# A nanobody against a cold shock domain

The target was a cold shock domain-containing protein from a Chloroflexota bacterium, possibly one domain of a longer chain.

Target sequence: MAQGTISKLTDRGFGFIKQEDGTELFFHRSQVDGDAFDSLTQGQSVTYEKGMGQRSGKEEAQKVSPS

Starting nanobody: QVQLQESGGGLVQAGGSLTLSCAVSGLTSYDDVIGWFRQAPGKEREFVAAINLDSGSTYYTDSVKGRFTISRDNAKNTVFLQMNSLKPEDTAVYYCAAMLAAEYGNPLSPSDYDYWGQGTQVTVSS

Predicted structure:
Amino acid sequence: MAQGTISKLTDRGFGFIKQEDGTELFFHRSQVDGDAFDSLTQGQSVTYEKGMGQRSGKEEAQKVSPS
Amino acid sequence: QVQLQESGGGLVQAGGSLTLSCAVSGLTSYDDVIGWFRQAPGKEREFVAAINLDSGSTYYTDSVKGRFTISRDNAKNTVFLQMNSLKPEDTAVYYCAAMLAAEYGNPLSPSDYDYWGQGTQVTVSS
Repeated sequence: MAQGTISKLTDRGFGFIKQEDGTELFFHRSQVDGDAFDSLTQGQSVTYEKGMGQRSGKEEAQKVSPS
Repeated sequence: QVQLQESGGGLVQAGGSLTLSCAVSGLTSYDDVIGWFRQAPGKEREFVAAINLDSGSTYYTDSVKGRFTISRDNAKNTVFLQMNSLKPEDTAVYYCAAMLAAEYGNPLSPSDYDYWGQGTQVTVSS
């Protein structure tokens, strides 16, 4: 389980988390716990897990939750 | 934090050439597309060209194929639109735009672009 901050949110149902190493990690709204994507805000602290995106084949954030 | 700034617009005679530049900052390096759109007075904004910054894939509307070339200079985070054989119907405000996570969007669709520049005027006299 990792901790980061929301760096970008889009109207297309995804966003990015700024990780502790300064890099950004993509997440889709389906990975936000409790179907709560629309309540997230830029700069908000979150916890997440890294995993492989089935659609993208790239490392993405999963189980994203406010911290 | 994503910022886009167009430059290179101006007045040119039909048959002439012009190069537009789009300076980009704040991108995620996660499958991003930069596109060019144009809007003439009284018309809807229309797709012109786009480039995927990761793959290098390019996209063009039919009316500009063979005349316009989109390219990039990754060292300076700049995307270029080379416009040759310009016609009066190419007259418009040209906008660059950024689409994050392109696998979740259509490069031809303006509604899938997340950030927009302020535009640069291109005027082609007959």

The site comprised strands bearing the target's Phe14, Phe16 and Phe26, along with Lys8, Glu24, His28, Lys58 and Glu60, and loops bearing Arg12, Arg55 and Ser56. Numbering runs sequentially along each chain, without an antibody scheme.

All structures and binding effects were computed, not measured. Each mutant was built on and compared with the best design so far, called the reference.

## The aromatic face

The first mutant had glutamine in place of the binder's Tyr104, which lay against the target's Phe14, Phe26, His28 and Arg55 and made a backbone hydrogen bond to Arg12. With glutamine, the binder was predicted to rank below the reference. No reliable pose emerged, perhaps because an amide could not replace the ring's broad surface.

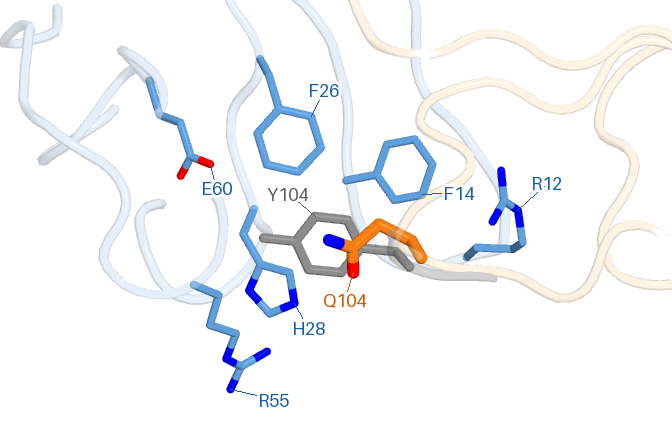
Glutamine (orange) in place of Tyr104 (gray), with target residues including Phe14, Phe26 and His28 in blue. In every panel, a dashed line is a polar contact in that particular model; only those that persist from model to model count as bonds in the text.

Next came glutamine in place of the binder's Thr28 and isoleucine in place of Leu100. Thr28 had touched the target's Lys8 and Phe16; Leu100 touched Phe14 and Phe16, its backbone bonding to Arg12. Predicted affinity went down. The pose was uncertain, and neither change could be blamed alone.

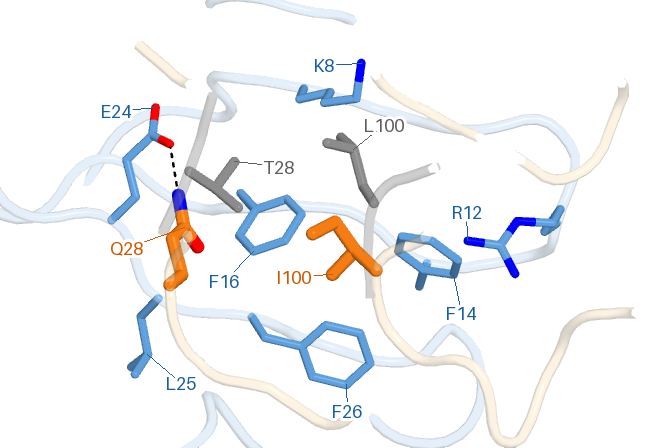
Glutamine at 28 and isoleucine at 100, near the target's Lys8, Phe14 and Phe16.

Phenylalanine in place of the binder's Leu100 put a ring where leucine had met the target's two phenylalanines. The expectation was weaker binding. The ring touched the target's Lys8 and Phe16 and kept the backbone bond, but lost Phe14, suggesting that leucine fitted better.

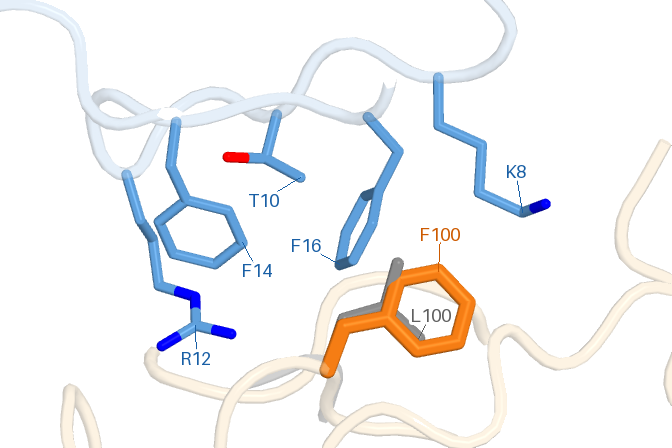
Phenylalanine at 100, near the target's Lys8, Phe14 and Phe16.

Serine in place of the binder's Thr28, beside the target's Lys8 and Phe16, came with aspartate in place of Met99, which grazed Arg12. This binder was predicted to outrank the reference, and both changes were kept. Ser28 hydrogen-bonded to the target's Lys8 and Glu24 while touching Phe16, Asp99 formed a salt bridge with Arg12, and neighbouring contacts shifted. Either change might have helped.

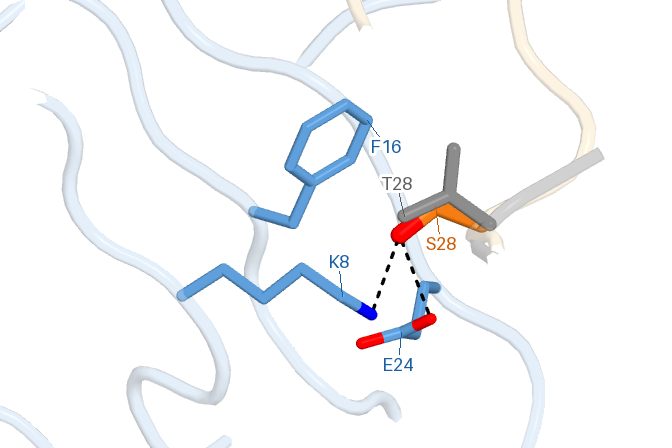
Serine at 28, near the target's Lys8, Phe16 and Glu24.

## Around the basic side chains

Lysine in place of the binder's Tyr115 altered a CDR3 residue that only brushed the target's Lys8. The affinity prediction dropped sharply, with no dependable pose. So slight a contact explained little, though the two lysines may have repelled each other.

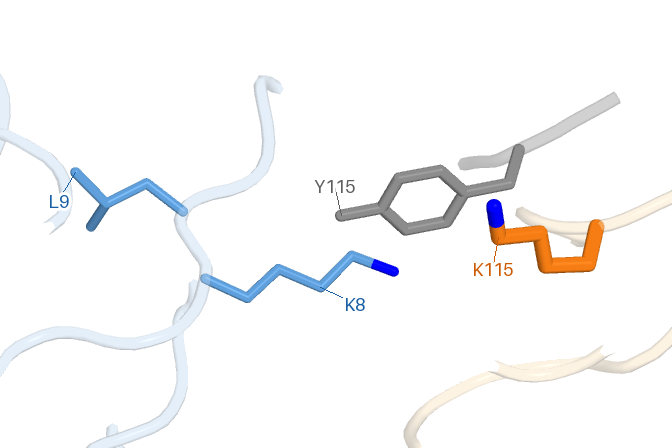
Lysine at 115, near the target's Lys8 and Leu9.

Glycine in place of the binder's Ala101 removed a methyl group resting on the target's Phe14 and Phe26, at a residue whose backbone bonded to Arg12. Binding was expected to weaken greatly. No clear pose remained; glycine plausibly left a cavity and loosened the loop.

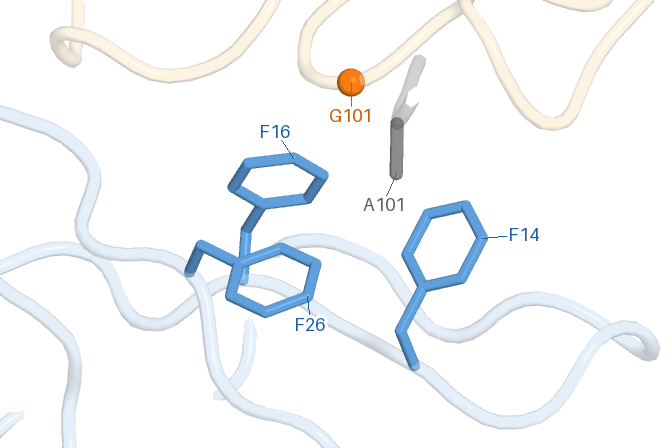
Glycine at 101, near the target's Phe14, Phe16 and Phe26.

Asparagine in place of the binder's Asp54 neutralised CDR2's salt-bridge partner for the target's Lys58. The mutant was predicted to rank alongside the reference and was not kept. Asn54 made no lasting contact, so the bridge apparently contributed little.

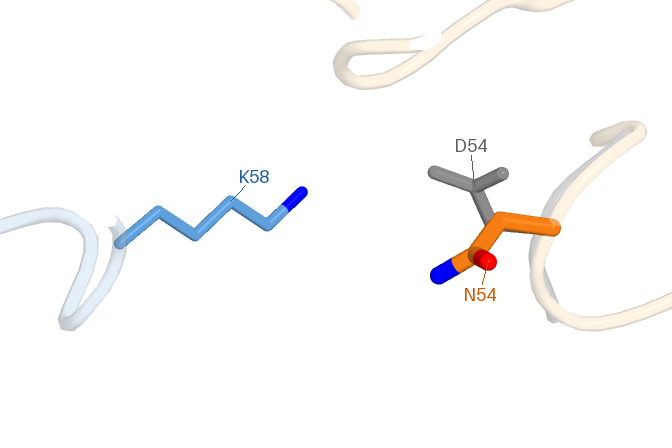
Asparagine at 54, near the target's Lys58.

Leucine in place of the binder's Asp114 removed an acid that touched the target's Thr10 and formed a salt bridge with Arg12. Computed affinity fell steeply. The pose was unresolved, suggesting that this charge pair mattered much more than the one in CDR2.

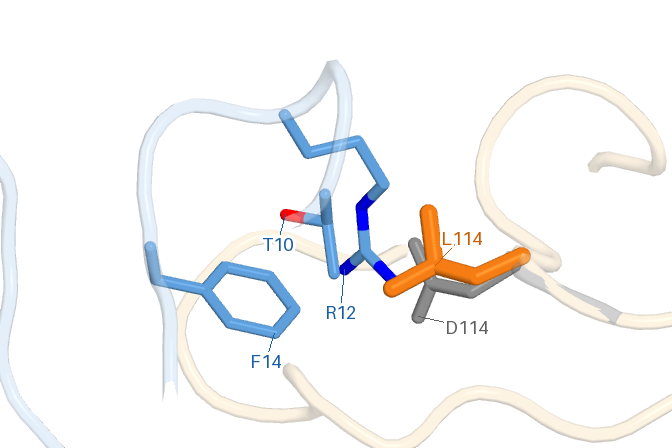
Leucine at 114, laid onto the reference pose near the target's Thr10 and Arg12.

## The CDR1 contacts

Threonine in place of the binder's Ser28 restored the starting residue while retaining Asp99. Serine had hydrogen-bonded to the target's Lys8 and Glu24. The forecast was weaker binding. Threonine touched Lys8 and Phe16 but lost both bonds and all contact with Glu24, and the binder's Ala101 left the target's Phe26. Serine thus appeared useful in itself, perhaps by engaging Glu24.

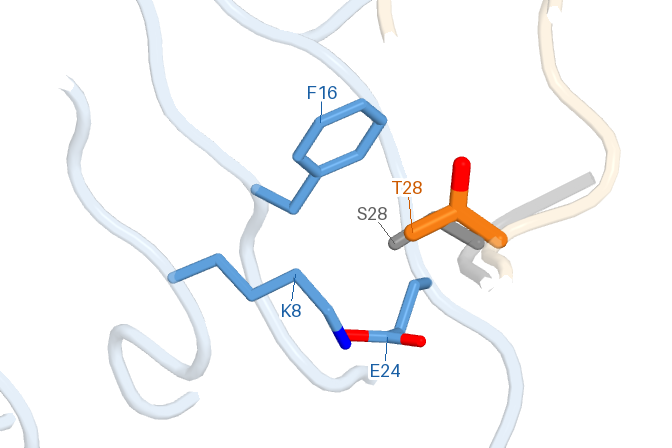
Threonine at 28, near the target's Lys8, Phe16 and Glu24.

Glutamine in place of the binder's Tyr30 removed a ring lying on the target's Phe16, Phe26 and Lys58. Tyr30 also hydrogen-bonded to Glu60 and, through the backbone, to Lys58. This binder was predicted to rank far below the reference. No trustworthy pose appeared; glutamine offered hydrogen bonding but probably too little nonpolar surface.

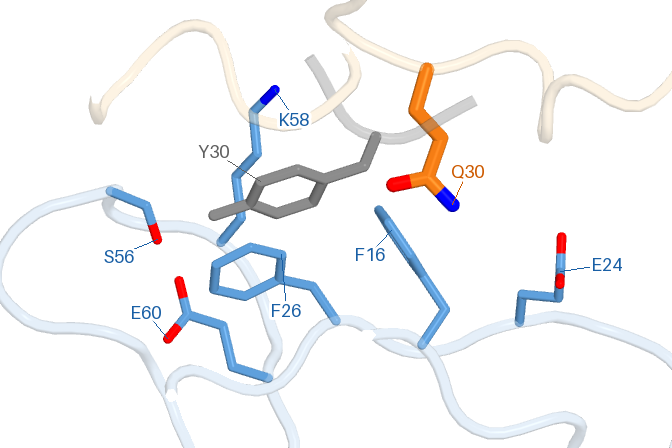
Glutamine at 30, laid onto the reference pose near the target's Phe16, Phe26 and Glu60.

Tyrosine in place of the binder's Ser28 enlarged the residue bonded to the target's Lys8 and Glu24. Predicted affinity rose, and this mutant became the reference. The ring lay against Lys8, Phe16 and Glu24. The target's Lys8 gained a hydrogen bond from the binder's Tyr115 while losing Gly26 and Leu100 as partners. Broader packing that still reached Glu24 may have outweighed serine's bonds.

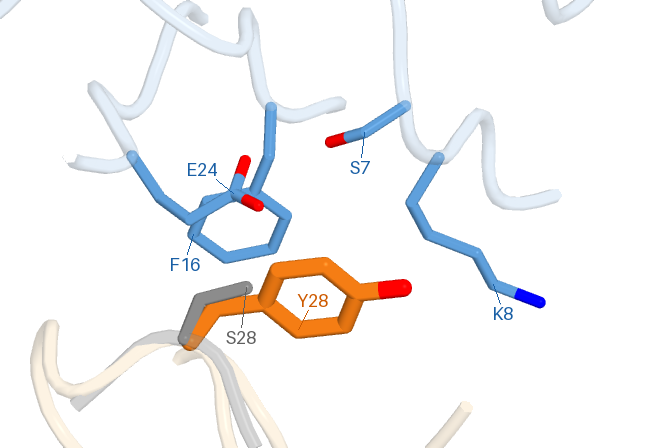
Tyrosine at 28, near the target's Lys8, Phe16 and Glu24.

## CDR3 and its neighbours

Glutamine in place of the binder's Asp112 changed a residue held to the target's Arg12 by a backbone hydrogen bond. Much weaker binding was expected, and the pose was uncertain. A backbone contact did not explain this, although aspartate might have shaped the loop or complemented the arginine's charge.

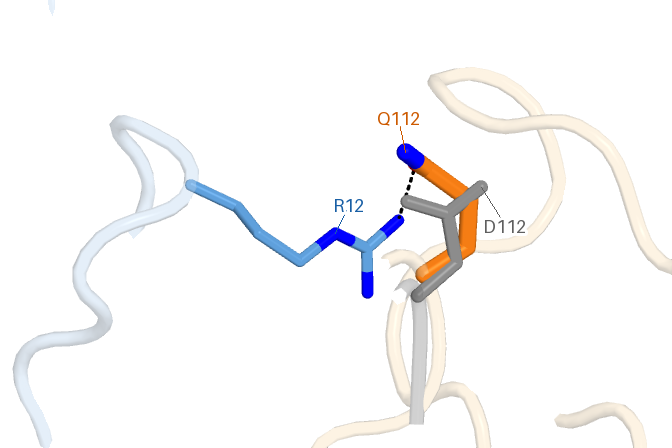
Glutamine at 112, near the target's Arg12.

Asparagine in place of the binder's Ser111 altered a residue at the very edge of the target's Arg12. The predicted ranking was about level, so the reference stayed. Asn111 had no persistent target contact, consistent with a peripheral position.

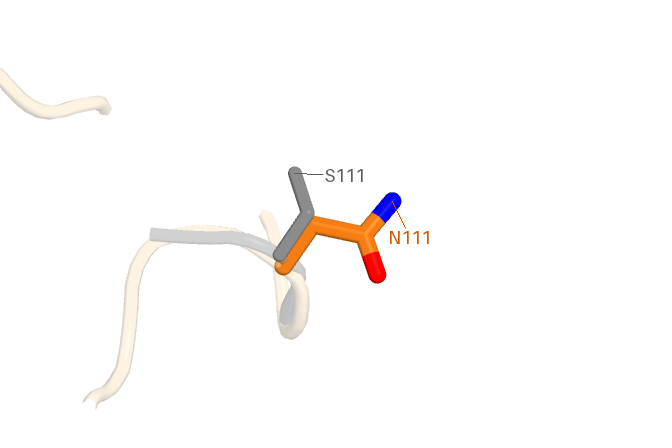
Asparagine at 111, with no target residue close enough to be drawn.

Lysine in place of the binder's Tyr28 was paired with threonine in place of Leu100. The old residues covered the target's Lys8, Phe16 and Glu24, and Phe14 and Phe16, respectively. The affinity estimate plunged, leaving no reliable pose. Lost packing at either position, or repulsion from Lys8, could have been responsible.

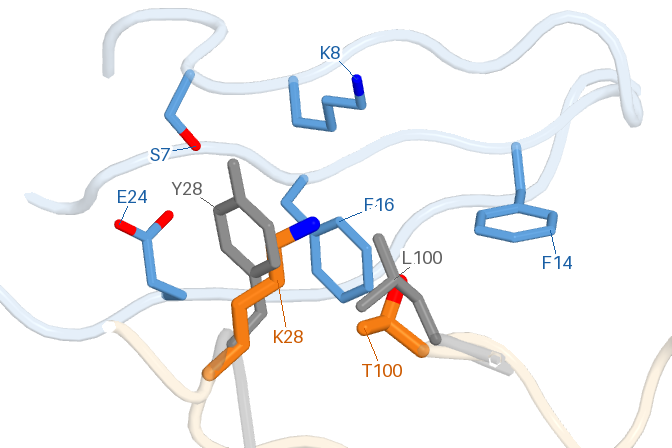
Lysine at 28 and threonine at 100, laid onto the reference pose near the target's Lys8, Phe14 and Phe16.

Aspartate in place of the binder's Ala101 accompanied leucine in place of Tyr104. Alanine had touched the target's Phe14, tyrosine Phe26 and His28, and both made backbone bonds to Arg12. The forecast was far weaker binding. No clear pose emerged, and the likely costs of burying a charge and losing a ring could not be separated.

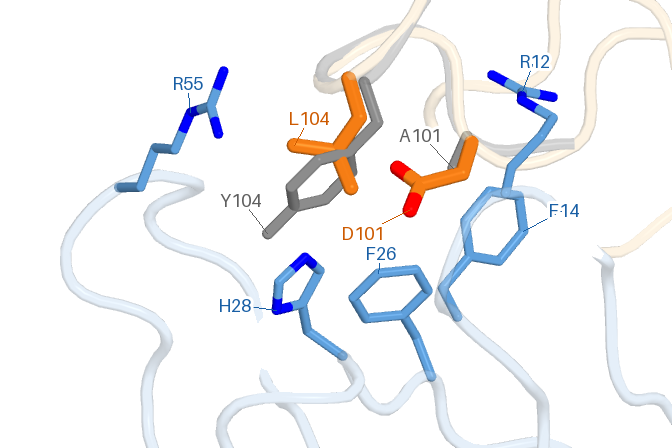
Aspartate at 101 and leucine at 104, laid onto the reference pose near the target's Phe14, Phe26 and His28.

Glutamate in place of the binder's Leu100 introduced charge where leucine rested on the target's Phe14 and Phe16. The mutant was predicted to rank far beneath the reference. Its pose was unresolved; a carboxylate probably gave up water against these rings for little return.

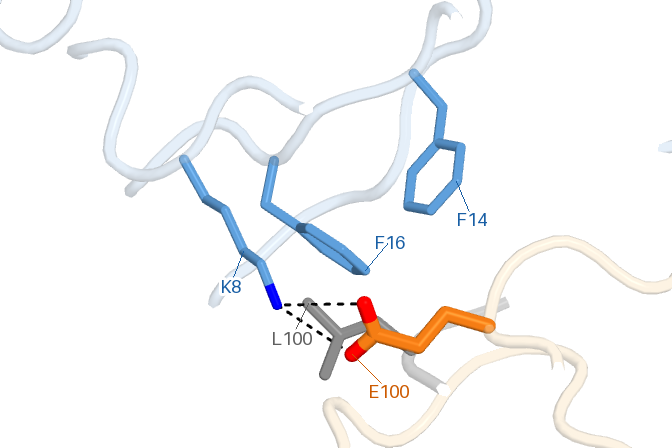
Glutamate at 100, near the target's Lys8, Phe14 and Phe16.

Arginine in place of the binder's Gly105 added a long side chain to a residue skimming the target's Arg12. Computed affinity dropped heavily, without a dependable pose. Charge repulsion, crowding or loss of a glycine-dependent turn were all possible.

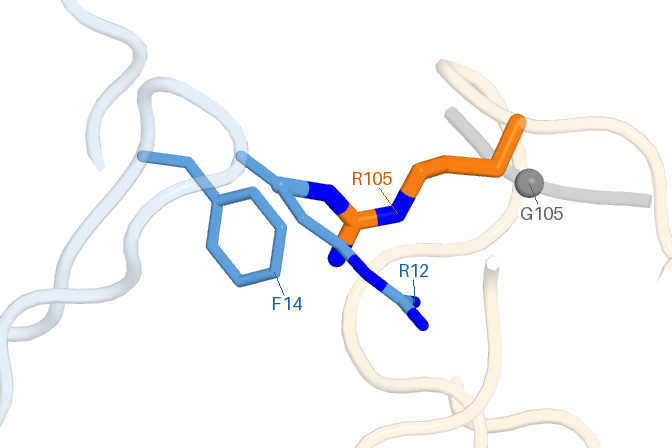
Arginine at 105, near the target's Arg12 and Phe14.

Alanine in place of the binder's Glu103 removed an acid close to the target's Glu60. Glu103 also touched Ser56 and made a backbone bond to Arg55. Stronger binding was expected, and the change was kept. Alanine preserved those two contacts and also packed against Arg55, while the binder's Tyr30 and Asp31 gained contact with the target's Ser56 and Lys58, respectively. Relief of repulsion from Glu60 was the likely reason.

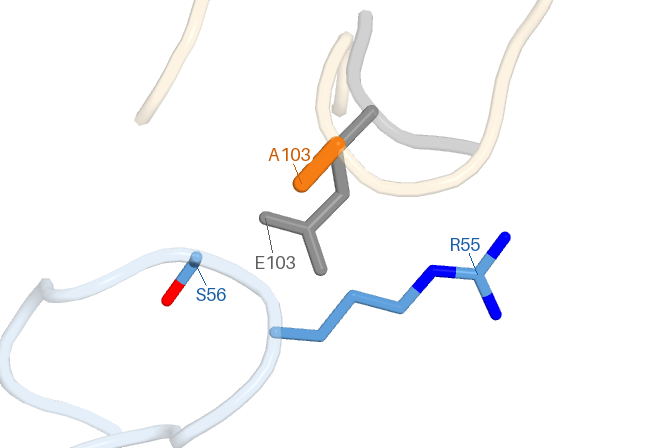
Alanine at 103, near the target's Arg55 and Ser56.

## The whole interface

The best design differed from the start by Tyr28, Asp99 and Ala103. It was predicted to bind far better, with a confidently modelled interface.

Final nanobody: QVQLQESGGGLVQAGGSLTLSCAVSGLYSYDDVIGWFRQAPGKEREFVAAINLDSGSTYYTDSVKGRFTISRDNAKNTVFLQMNSLKPEDTAVYYCAADLAAAYGNPLSPSDYDYWGQGTQVTVSS

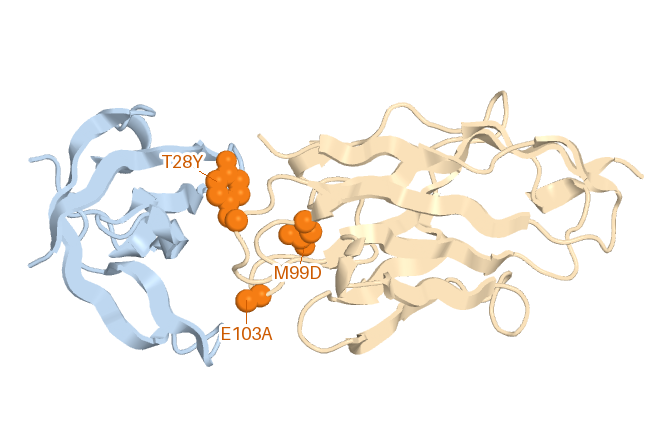
The final complex, with the target pale blue, the binder pale orange and side chains differing from the start as orange spheres.

The predictions favoured covering the target's phenylalanines with well-fitted side chains: tyrosine at binder positions 28, 30 and 104, leucine at 100 and alanine at 101. Around the target's Arg12, they favoured aspartate at binder positions 112 and 114; Asp99 added a salt bridge but was never tested alone. They also favoured retaining the binder's Gly105 and Tyr115, and placing a small neutral residue at 103, whereas positions 54 and 111 tolerated asparagine.

The predictions argued against trading the binder's interface rings for glutamine, putting charge on the aromatic face, adding positive residues beside the target's Lys8 or Arg12, and leaving an unpaired acid near its Glu60.